Student: How can a small helical protein hold on to a site made mostly of loops, where charged side chains lie among hydrophobic ones? The target is a Paenibacillus tyrosine-protein phosphatase.

Its sequence: MIDIHSHILPALDDGARDMGQTLRMIKQAELQGVTTLIATPHHANGTFINESAVIRRTVDEVNRQLQERGMTVKVLPGQEVRWFGRLMKDLENGKLVTLADSRYLLLEFPSSYVPAAARQTISSLLAANYIPIIAHPERNRAIFQQPSLLYDLIREGALSQVTSHSITGLFGKKIQKFTMDLCRKHCAHFIASDAHHETGRCLNLPTAYEYIGEHLGADYVEGFISRASLVVQNLNIETVEPIRPARKWFGIF

The starting 65-residue minibinder: MTPTERGVQDLFNERAFDMILLGLPGDPEARAILNAAKKAAKEGRKKEAHRLLFILEEVLFKKQQ

The two are predicted to dock like this:
Amino acid sequence: MIDIHSHILPALDDGARDMGQTLRMIKQAELQGVTTLIATPHHANGTFINESAVIRRTVDEVNRQLQERGMTVKVLPGQEVRWFGRLMKDLENGKLVTLADSRYLLLEFPSSYVPAAARQTISSLLAANYIPIIAHPERNRAIFQQPSLLYDLIREGALSQVTSHSITGLFGKKIQKFTMDLCRKHCAHFIASDAHHETGRCLNLPTAYEYIGEHLGADYVEGFISRASLVVQNLNIETVEPIRPARKWFGIF
Amino acid sequence: MTPTERGVQDLFNERAFDMILLGLPGDPEARAILNAAKKAAKEGRKKEAHRLLFILEEVLFKKQQ
């Protein structure tokens, strides 16, 4: 299994505080059968700035620690890039970190809205041969209230990553039902932990895949696993045509 | 707002949304922590505001169990 979204690097953001916590989180991943973690520290979110050099040095140090301990998990560089106006300039100047040095860029919106320029940014990324993956859209208030905002971006060529904890119910039944509808309607392309700690928001991919298999079937599980592998290989991802999600149907429950 | 104020405001909005989705928008303990985080942010204590918003997350997860 491959986890494309995790906050496992020590002392870079609100994830792992130190190397000890990093190693405990990665040990949890190893015990769960994860073979590859992409480290995606926050960047440009108004609280954290984590540029390519510090991310890559920290990834290298973590991998050295893992090898010294005989651990089988490999950590690859990445970044959770908050949308900002100069994103394209910084990408062109080599300041940003794509997932596993691929064409895939993990893009986060502010939690309460989708930026007015989001479509233009996605179009510019695609024209530059980068594929935006929208992080945890189920945790965005505007998308939760109006799912067509996400659907329209996917129709334009974006992908999306839902949080494993949204599927397993940590964020409540309303988010779980919305997330499962996004998955069913092909508006979600990846499941990732977004892990920040060894408890609470921890790594739990097997539990999320089990839930998907039970409710949507094995073909959905294979699709999620396969697409994560294609990111690491820097290969094109073929998608199923999305179905428009219903507005406000989760609010009735 | 400064960039740091925008970052704290975004995390604050996320926690308020979590409270709504978990059925806890009026929960006294959660509201007290959220209000304390808001006060700390207004007074420029960003580390304290972040710590309080992490504590709020832990409280909400406990109430979910």
């Amino acid at each position: 299994m491959i986890d494309i979204h995790s906050h496992i690097l020590p002392a870079l953001d609100d994830g792992a505080r130190d190397m000890g916590q990093t190693l405990r989180m990665i040990k949890q991943a190893e015990l769960q059968g994860v073979t590859t973690l992409i480290a995606t520290p926050h960047h440009a979110n108004g609280t954290f700035i984590n540029e390519s050099a510090v991310i890559r040095r920290t990834v290298d140090e973590v991998n050295r620690q893992l090898q010294e301990r005989g651990m089988t998990v490999k950590v690859l560089p990445g970044q959770e890039v908050r949308w900002f106006g100069r994103l394209m300039k910084d990408l062109e100047n080599g300041k940003l970190v794509t997932l596993a040095d691929s064409r895939y860029l993990l893009l986060e919106f502010p939690s309460s809205y989708v930026p007015a320029a989001a479509r233009q940014t996605i179009s510019s990324l695609l024209a530059a041969n980068y594929i935006p993956i929208i992080a945890h859209p189920e945790r965005n208030r505007a998308i939760f209230q109006q799912p067509s905002l996400l659907y329209d971006l996917i129709r334009e060529g974006a992908l999306s990553q839902v949080t494993s904890h949204s599927i397993t119910g940590l964020f409540g039944k309303k988010i779980q039902k919305f997330t499962m509808d996004l998955c069913r309607k092909h508006c979600a392309h990846f499941i990732a932990s977004d892990a920040h700690h060894e408890t609470g928001r921890c790594l739990n991919l097997p539990t999320a895949y089990e839930y998907i298999g039970e409710h949507l079937g094995a073909d959905y599980v294979e699709g999620f696993i396969s697409r994560a592998s294609l990111v690491v290989q820097n290969l094109n991802i073929e998608t199923v045509e999305p179905i428009r999600p219903a507005r406000k149907w989760f609010g009735i429950f | 707002m400064t960039p740091t104020e925008r970052g704290v405001q975004d995390l604050f909005n996320e926690r308020a949304f979590d409270m709504i989705l978990l059925g806890l928008p009026g929960d006294p303990e959660a509201r007290a922590i959220l209000n304390a985080a808001k006060k700390a942010a207004k007074e420029g204590r960003k580390k304290e505001a972040h710590r309080l918003l992490f504590i709020l997350e832990e409280v909400l997860f406990k109430k979910q169990q």

Tutor: We can compare substitutions in the binder. Every structure and outcome here is a computed prediction, with nothing measured.

Student: Binder Glu57, in helix 3, forms a salt bridge with target Arg201. Would E57Y tighten or loosen the grip?

Tutor: Loosen it greatly, by prediction, so we keep the start. The variant has no reliable placement on the target, probably because neutral tyrosine cannot replace the charge pairing.

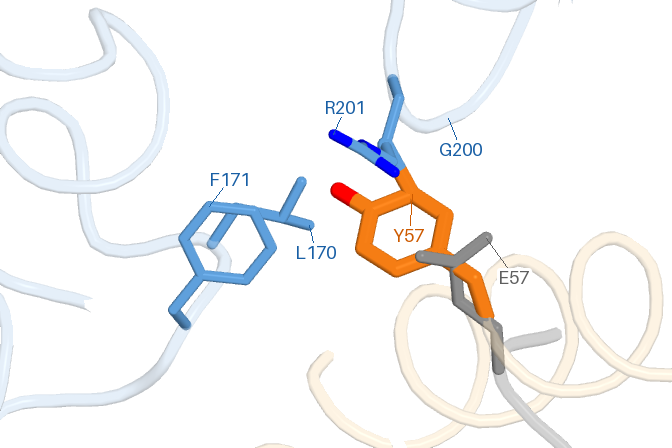
E57Y near target Phe171 and Arg201, with the old side chain gray, the new one orange and target residues blue. The close-ups each come from a single predicted structure, whose polar contacts are dashed; the text goes by what most predictions agree on, which may be fewer bonds.

Student: Binder Pro3, in helix 1, grazes target Gly46. Should P3E bind worse than the start?

Tutor: No, it is predicted to bind about the same, so proline stays. Glutamate only brushes target Ala44 and Gly46, suggesting a peripheral position.

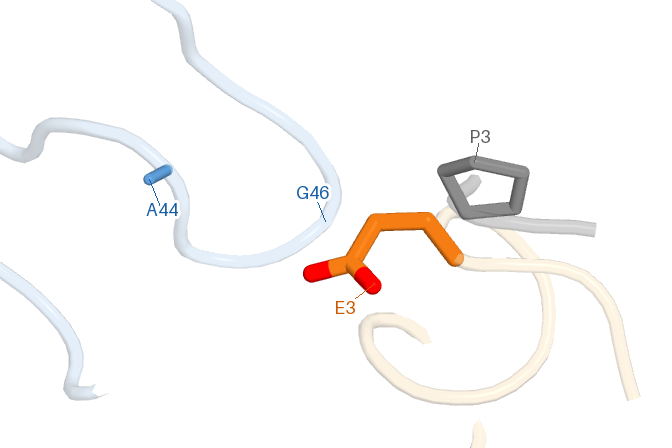
P3E beside target Ala44 and Gly46.

Student: Binder Asp18, in helix 1, pairs with target Arg139. Would binding be better or worse after D18Q?

Tutor: Far better in the model, making this the best design so far. Glutamine just skims target Arg139 and Phe171, while binder Glu57 now bridges to Arg139 too. Binder Gly7 gains a backbone hydrogen bond to target Thr47 and binder His50 meets target Phe48, though binder Leu22 eases off Phe171. Perhaps the binder sits better when Glu57 takes over the pairing.

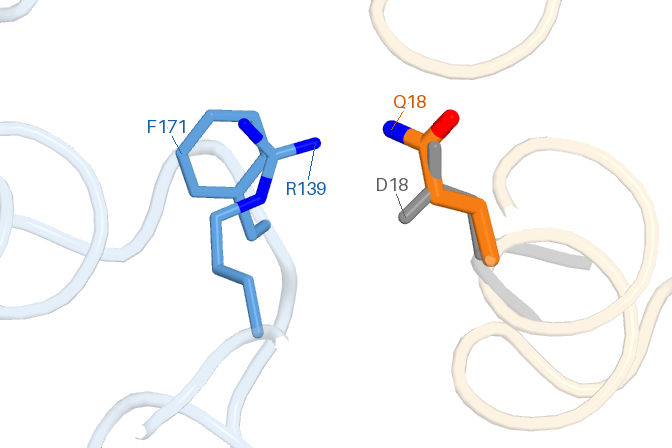
D18Q with target Arg139 and Phe171.

Student: Binder Gln64, in helix 3, hydrogen-bonds to the backbone of target Gly169 and Leu170. With Gln18 carried forward, would Q64N tighten or loosen the hold?

Tutor: Neither, by prediction, so glutamine stays. The shorter amide makes the same bonds, which likely explains the tie.

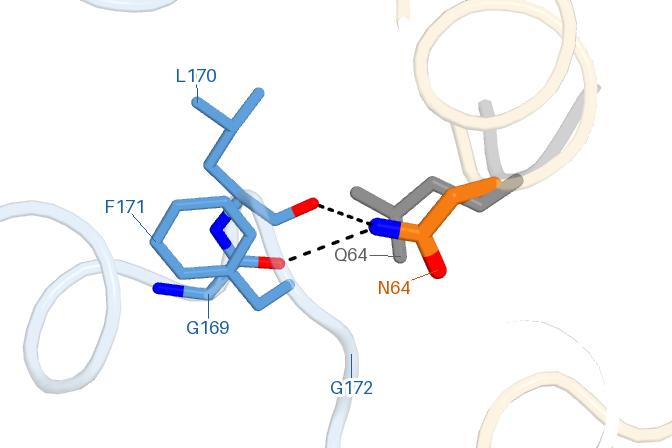
Q64N beside target Gly169 and Leu170.

Student: Binder Asn13, in helix 1, lightly touches target Ser111 and Ser112. Should N13Y bind worse than the best design so far?

Tutor: Yes, predicted binding is worse, and we drop it. Tyrosine rests against Ser112, but binder Gly7 and His50 lose their contacts with target Thr47 and Phe48, respectively. The bulky ring may nudge the binder off that loop.

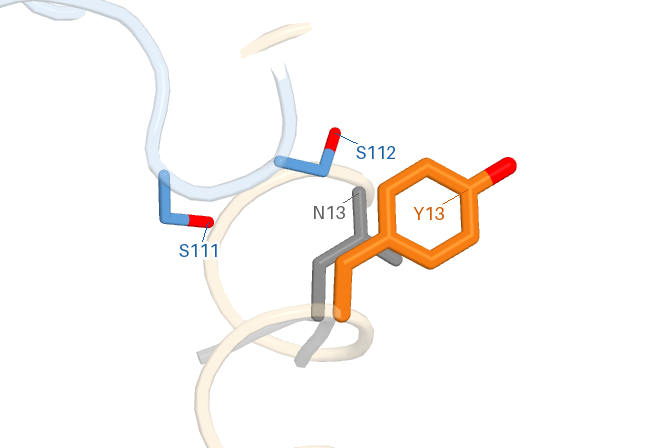
N13Y with target Ser111 and Ser112.

Student: Binder Phe17, in helix 1, lies against target Arg141 and Phe144. Is binding better or worse after F17W?

Tutor: Neither, it is expected to be similar, so phenylalanine remains. Tryptophan keeps both partners, although binder Gly7 loses its bond to target Thr47. This patch seems to accept either aromatic side chain.

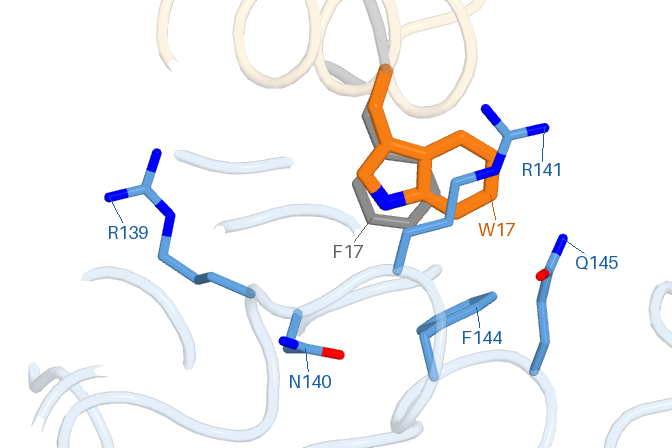
F17W near target Arg141 and Phe144.

Student: Binder Glu14, in helix 1, contacts target Ser111 and pairs with target Arg139. Would E14W tighten or loosen the grip?

Tutor: Loosen it, the prediction says, so we keep glutamate. Tryptophan lies against target Ser111, Arg139, Asn140 and Ile175, but the salt bridge is gone. Binder Leu21 also leaves target Lys174, and binder Gln64 loses its bonds to the target backbone. Broader packing apparently cannot repay those losses.

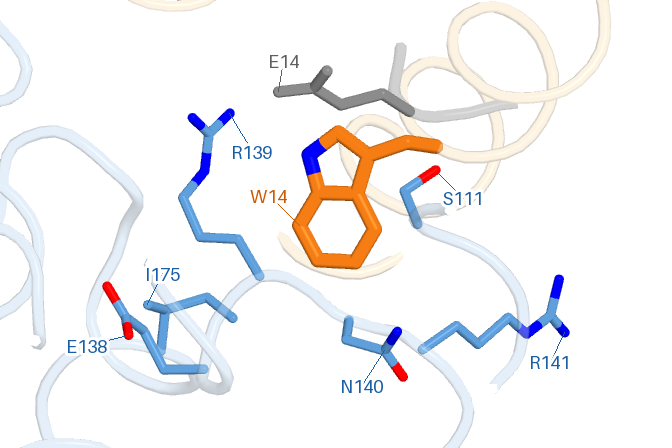
E14W among target Ser111, Arg139, Asn140 and Ile175.

Student: Binder Asp10, in helix 1, forms a salt bridge with target Arg82, nestles against target Pro110 and Ser111, and hydrogen-bonds to that serine's side chain and backbone. Should D10Q bind worse?

Tutor: Yes, far worse in the prediction, and it is set aside. No dependable bound arrangement emerges. Glutamine is neutral and longer, so it probably spoils both the charge pairing and the hydrogen-bond geometry.

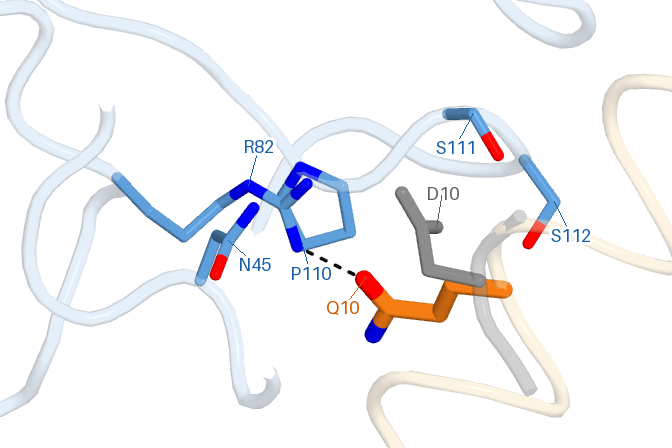
D10Q near target Arg82, Pro110 and Ser111.

Student: Binder Glu57 now pairs with target Arg139 and Arg201. Would binding be better or worse after E57R?

Tutor: Far worse, as computed, so glutamate stays. The model cannot place this variant with confidence, plausibly because the arginines repel one another. Together with the tyrosine result, this suggests a need for negative charge here.

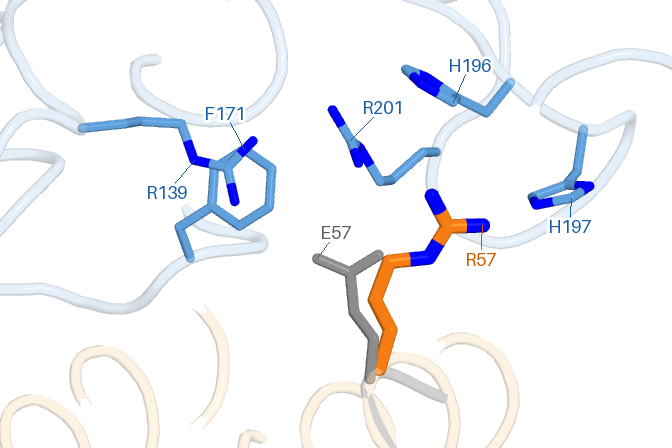
E57R laid onto the earlier design's pose, near target Arg139 and Arg201.

Student: Binder Leu21, in helix 1, sits against target Phe144, Lys174 and Ile175. Would L21V tighten or loosen the hold?

Tutor: Tighten it, by prediction, giving a new best design so far. Valine keeps Phe144 and Ile175 and trades Lys174 for target Phe253. Binder Phe17 reaches Ile175, binder Leu22 regains target Phe171, and binder Arg15 no longer lies near the like charge of target Arg139. Binder Gly7 loses its hydrogen bond, and binder Asp10 some packing. A shorter side chain may let the helix settle against this hydrophobic patch.

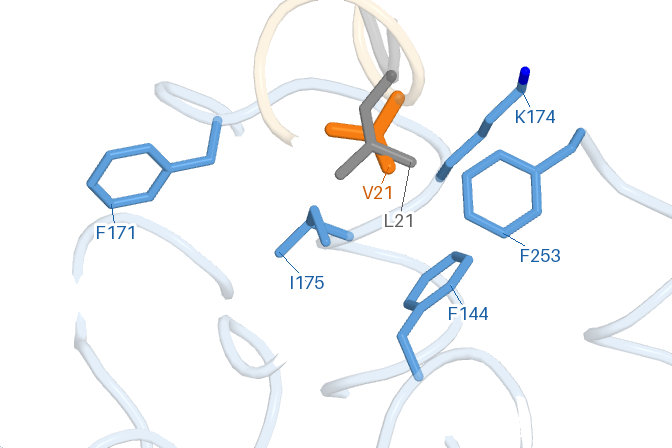
L21V among target Phe144, Lys174, Ile175 and Phe253.

Student: In this design, binder Gln64 only grazes target Gly169, Leu170 and Gly172. Should Q64N bind worse here?

Tutor: No, modelled binding is about the same, and glutamine stays. Asparagine bonds to the backbone of Gly169 and Leu170, while binder Leu22 slips off target Phe171. The changes may cancel.

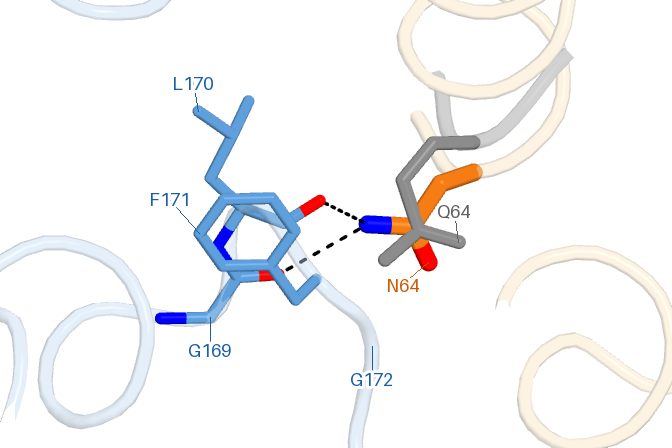
Q64N beside target Gly169, Leu170 and Gly172.

Student: Binder Ala16, in helix 1, has no lasting contact with the target. Is binding better or worse after A16E?

Tutor: Neither, it is predicted to be similar, so we keep alanine. Small contacts shift elsewhere, but glutamate finds no steady partner either, which is probably why it matters little.

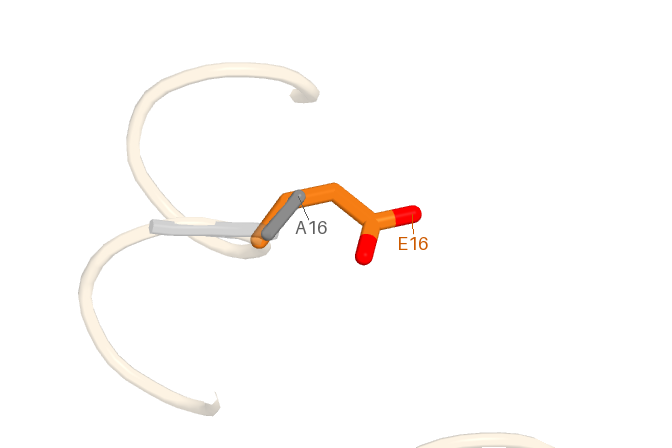
A16E, with no target residue close enough to draw.

Student: Binder Val21 touches target Phe144, Ile175 and Phe253. Would V21A tighten or loosen the grip?

Tutor: Neither, the model suggests, and valine remains. Alanine keeps only Ile175, so valine's advantage over leucine may owe more to reduced bulk than to its particular contacts.

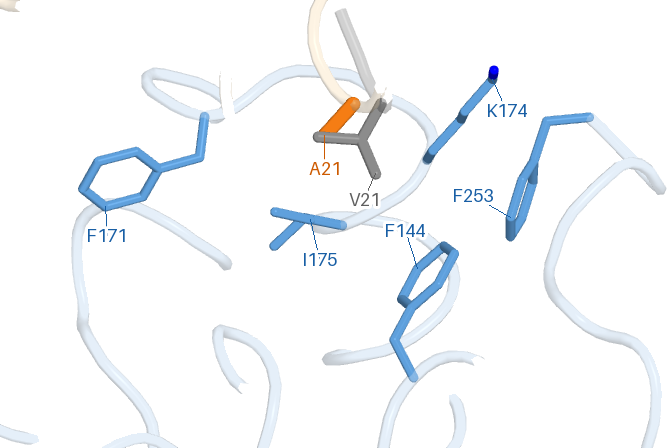
V21A among target Phe144, Ile175 and Phe253.

Student: Binder Val8, in helix 1, makes no consistent target contact. Should V8F bind worse than the best design so far?

Tutor: No, it is predicted to bind better, and we carry it forward. The ring reaches target Thr47. Binder His50 regains target Phe48, binder Asp10 again presses against target Ser111, and binder Gln64 bonds to the backbone of target Leu170. The larger side chain probably spans a gap and steadies the interface.

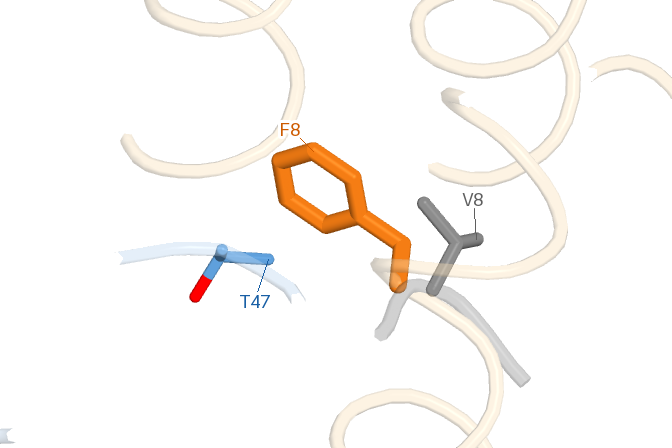
V8F beside target Thr47.

Student: Binder Leu22, in helix 1, now just brushes target Phe171 and Gly172. Would binding be better or worse after L22I?

Tutor: Far worse, by prediction, so leucine stays. Isoleucine settles on Phe171, but binder Phe8 leaves target Thr47, binder Gln64 loses its hydrogen bond, and binder Arg15 approaches target Arg201. Branching nearer the backbone may shift the helix, though the contacts do not fully explain so large a drop.

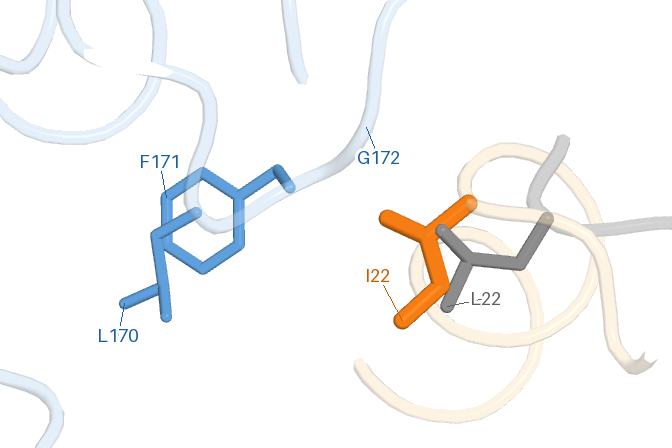
L22I near target Phe171 and Gly172.

Student: Binder Phe17 now rests against target Arg139, Arg141, Phe144 and Ile175. Would F17D tighten or loosen the hold?

Tutor: Loosen it greatly in the prediction, so we keep phenylalanine. The variant has no trustworthy bound structure. Despite the nearby arginines, a small acid probably cannot replace the ring's packing, and burying charge against hydrophobic residues is costly.

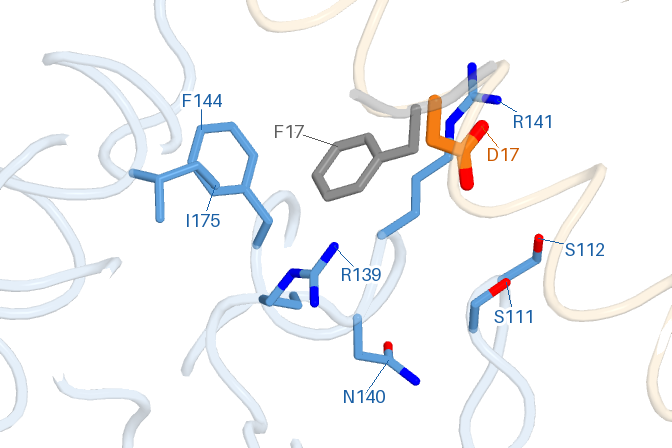
F17D laid onto the earlier design's pose, near target Arg139, Arg141, Phe144 and Ile175.

Student: Which design is best overall?

Tutor: The one combining V8F, D18Q and L21V. It has a confidently modelled interface and is predicted to bind far better than the start.

Its sequence: MTPTERGFQDLFNERAFQMIVLGLPGDPEARAILNAAKKAAKEGRKKEAHRLLFILEEVLFKKQQ

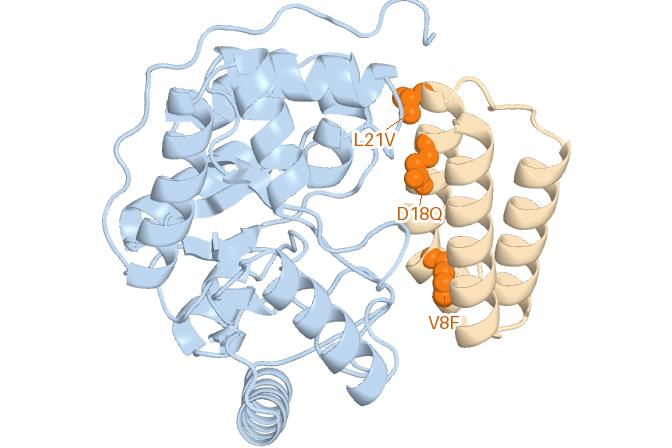
The whole final complex, with the target pale blue, the binder pale orange and side chains that differ from the start as orange spheres.

Student: What does this target want from a binder?

Tutor: The predictions favor well-placed acids. Binder Asp10 engages target Arg82 and Ser111, binder Glu14 pairs with target Arg139, and binder Glu57 pairs with target Arg139 and Arg201. Yet a salt bridge is no guarantee, since neutral glutamine fares far better than aspartate at binder position 18.

They also favor hydrophobic groups of suitable size on the binder: an aromatic at 17 against target Arg141 and Phe144, a small side chain such as valine or alanine at 21 against target Ile175, and phenylalanine at 8 against target Thr47. In helix 3, binder His50, Phe54 and Phe61 add packing, though no substitution tests them.

On the binder, the predictions argue against replacing the acids at 10, 14 and 57, or putting aspartate at 17, tyrosine at 13 or isoleucine at 22. Extra contact at one position can come with losses elsewhere, so a side chain has to suit the whole interface.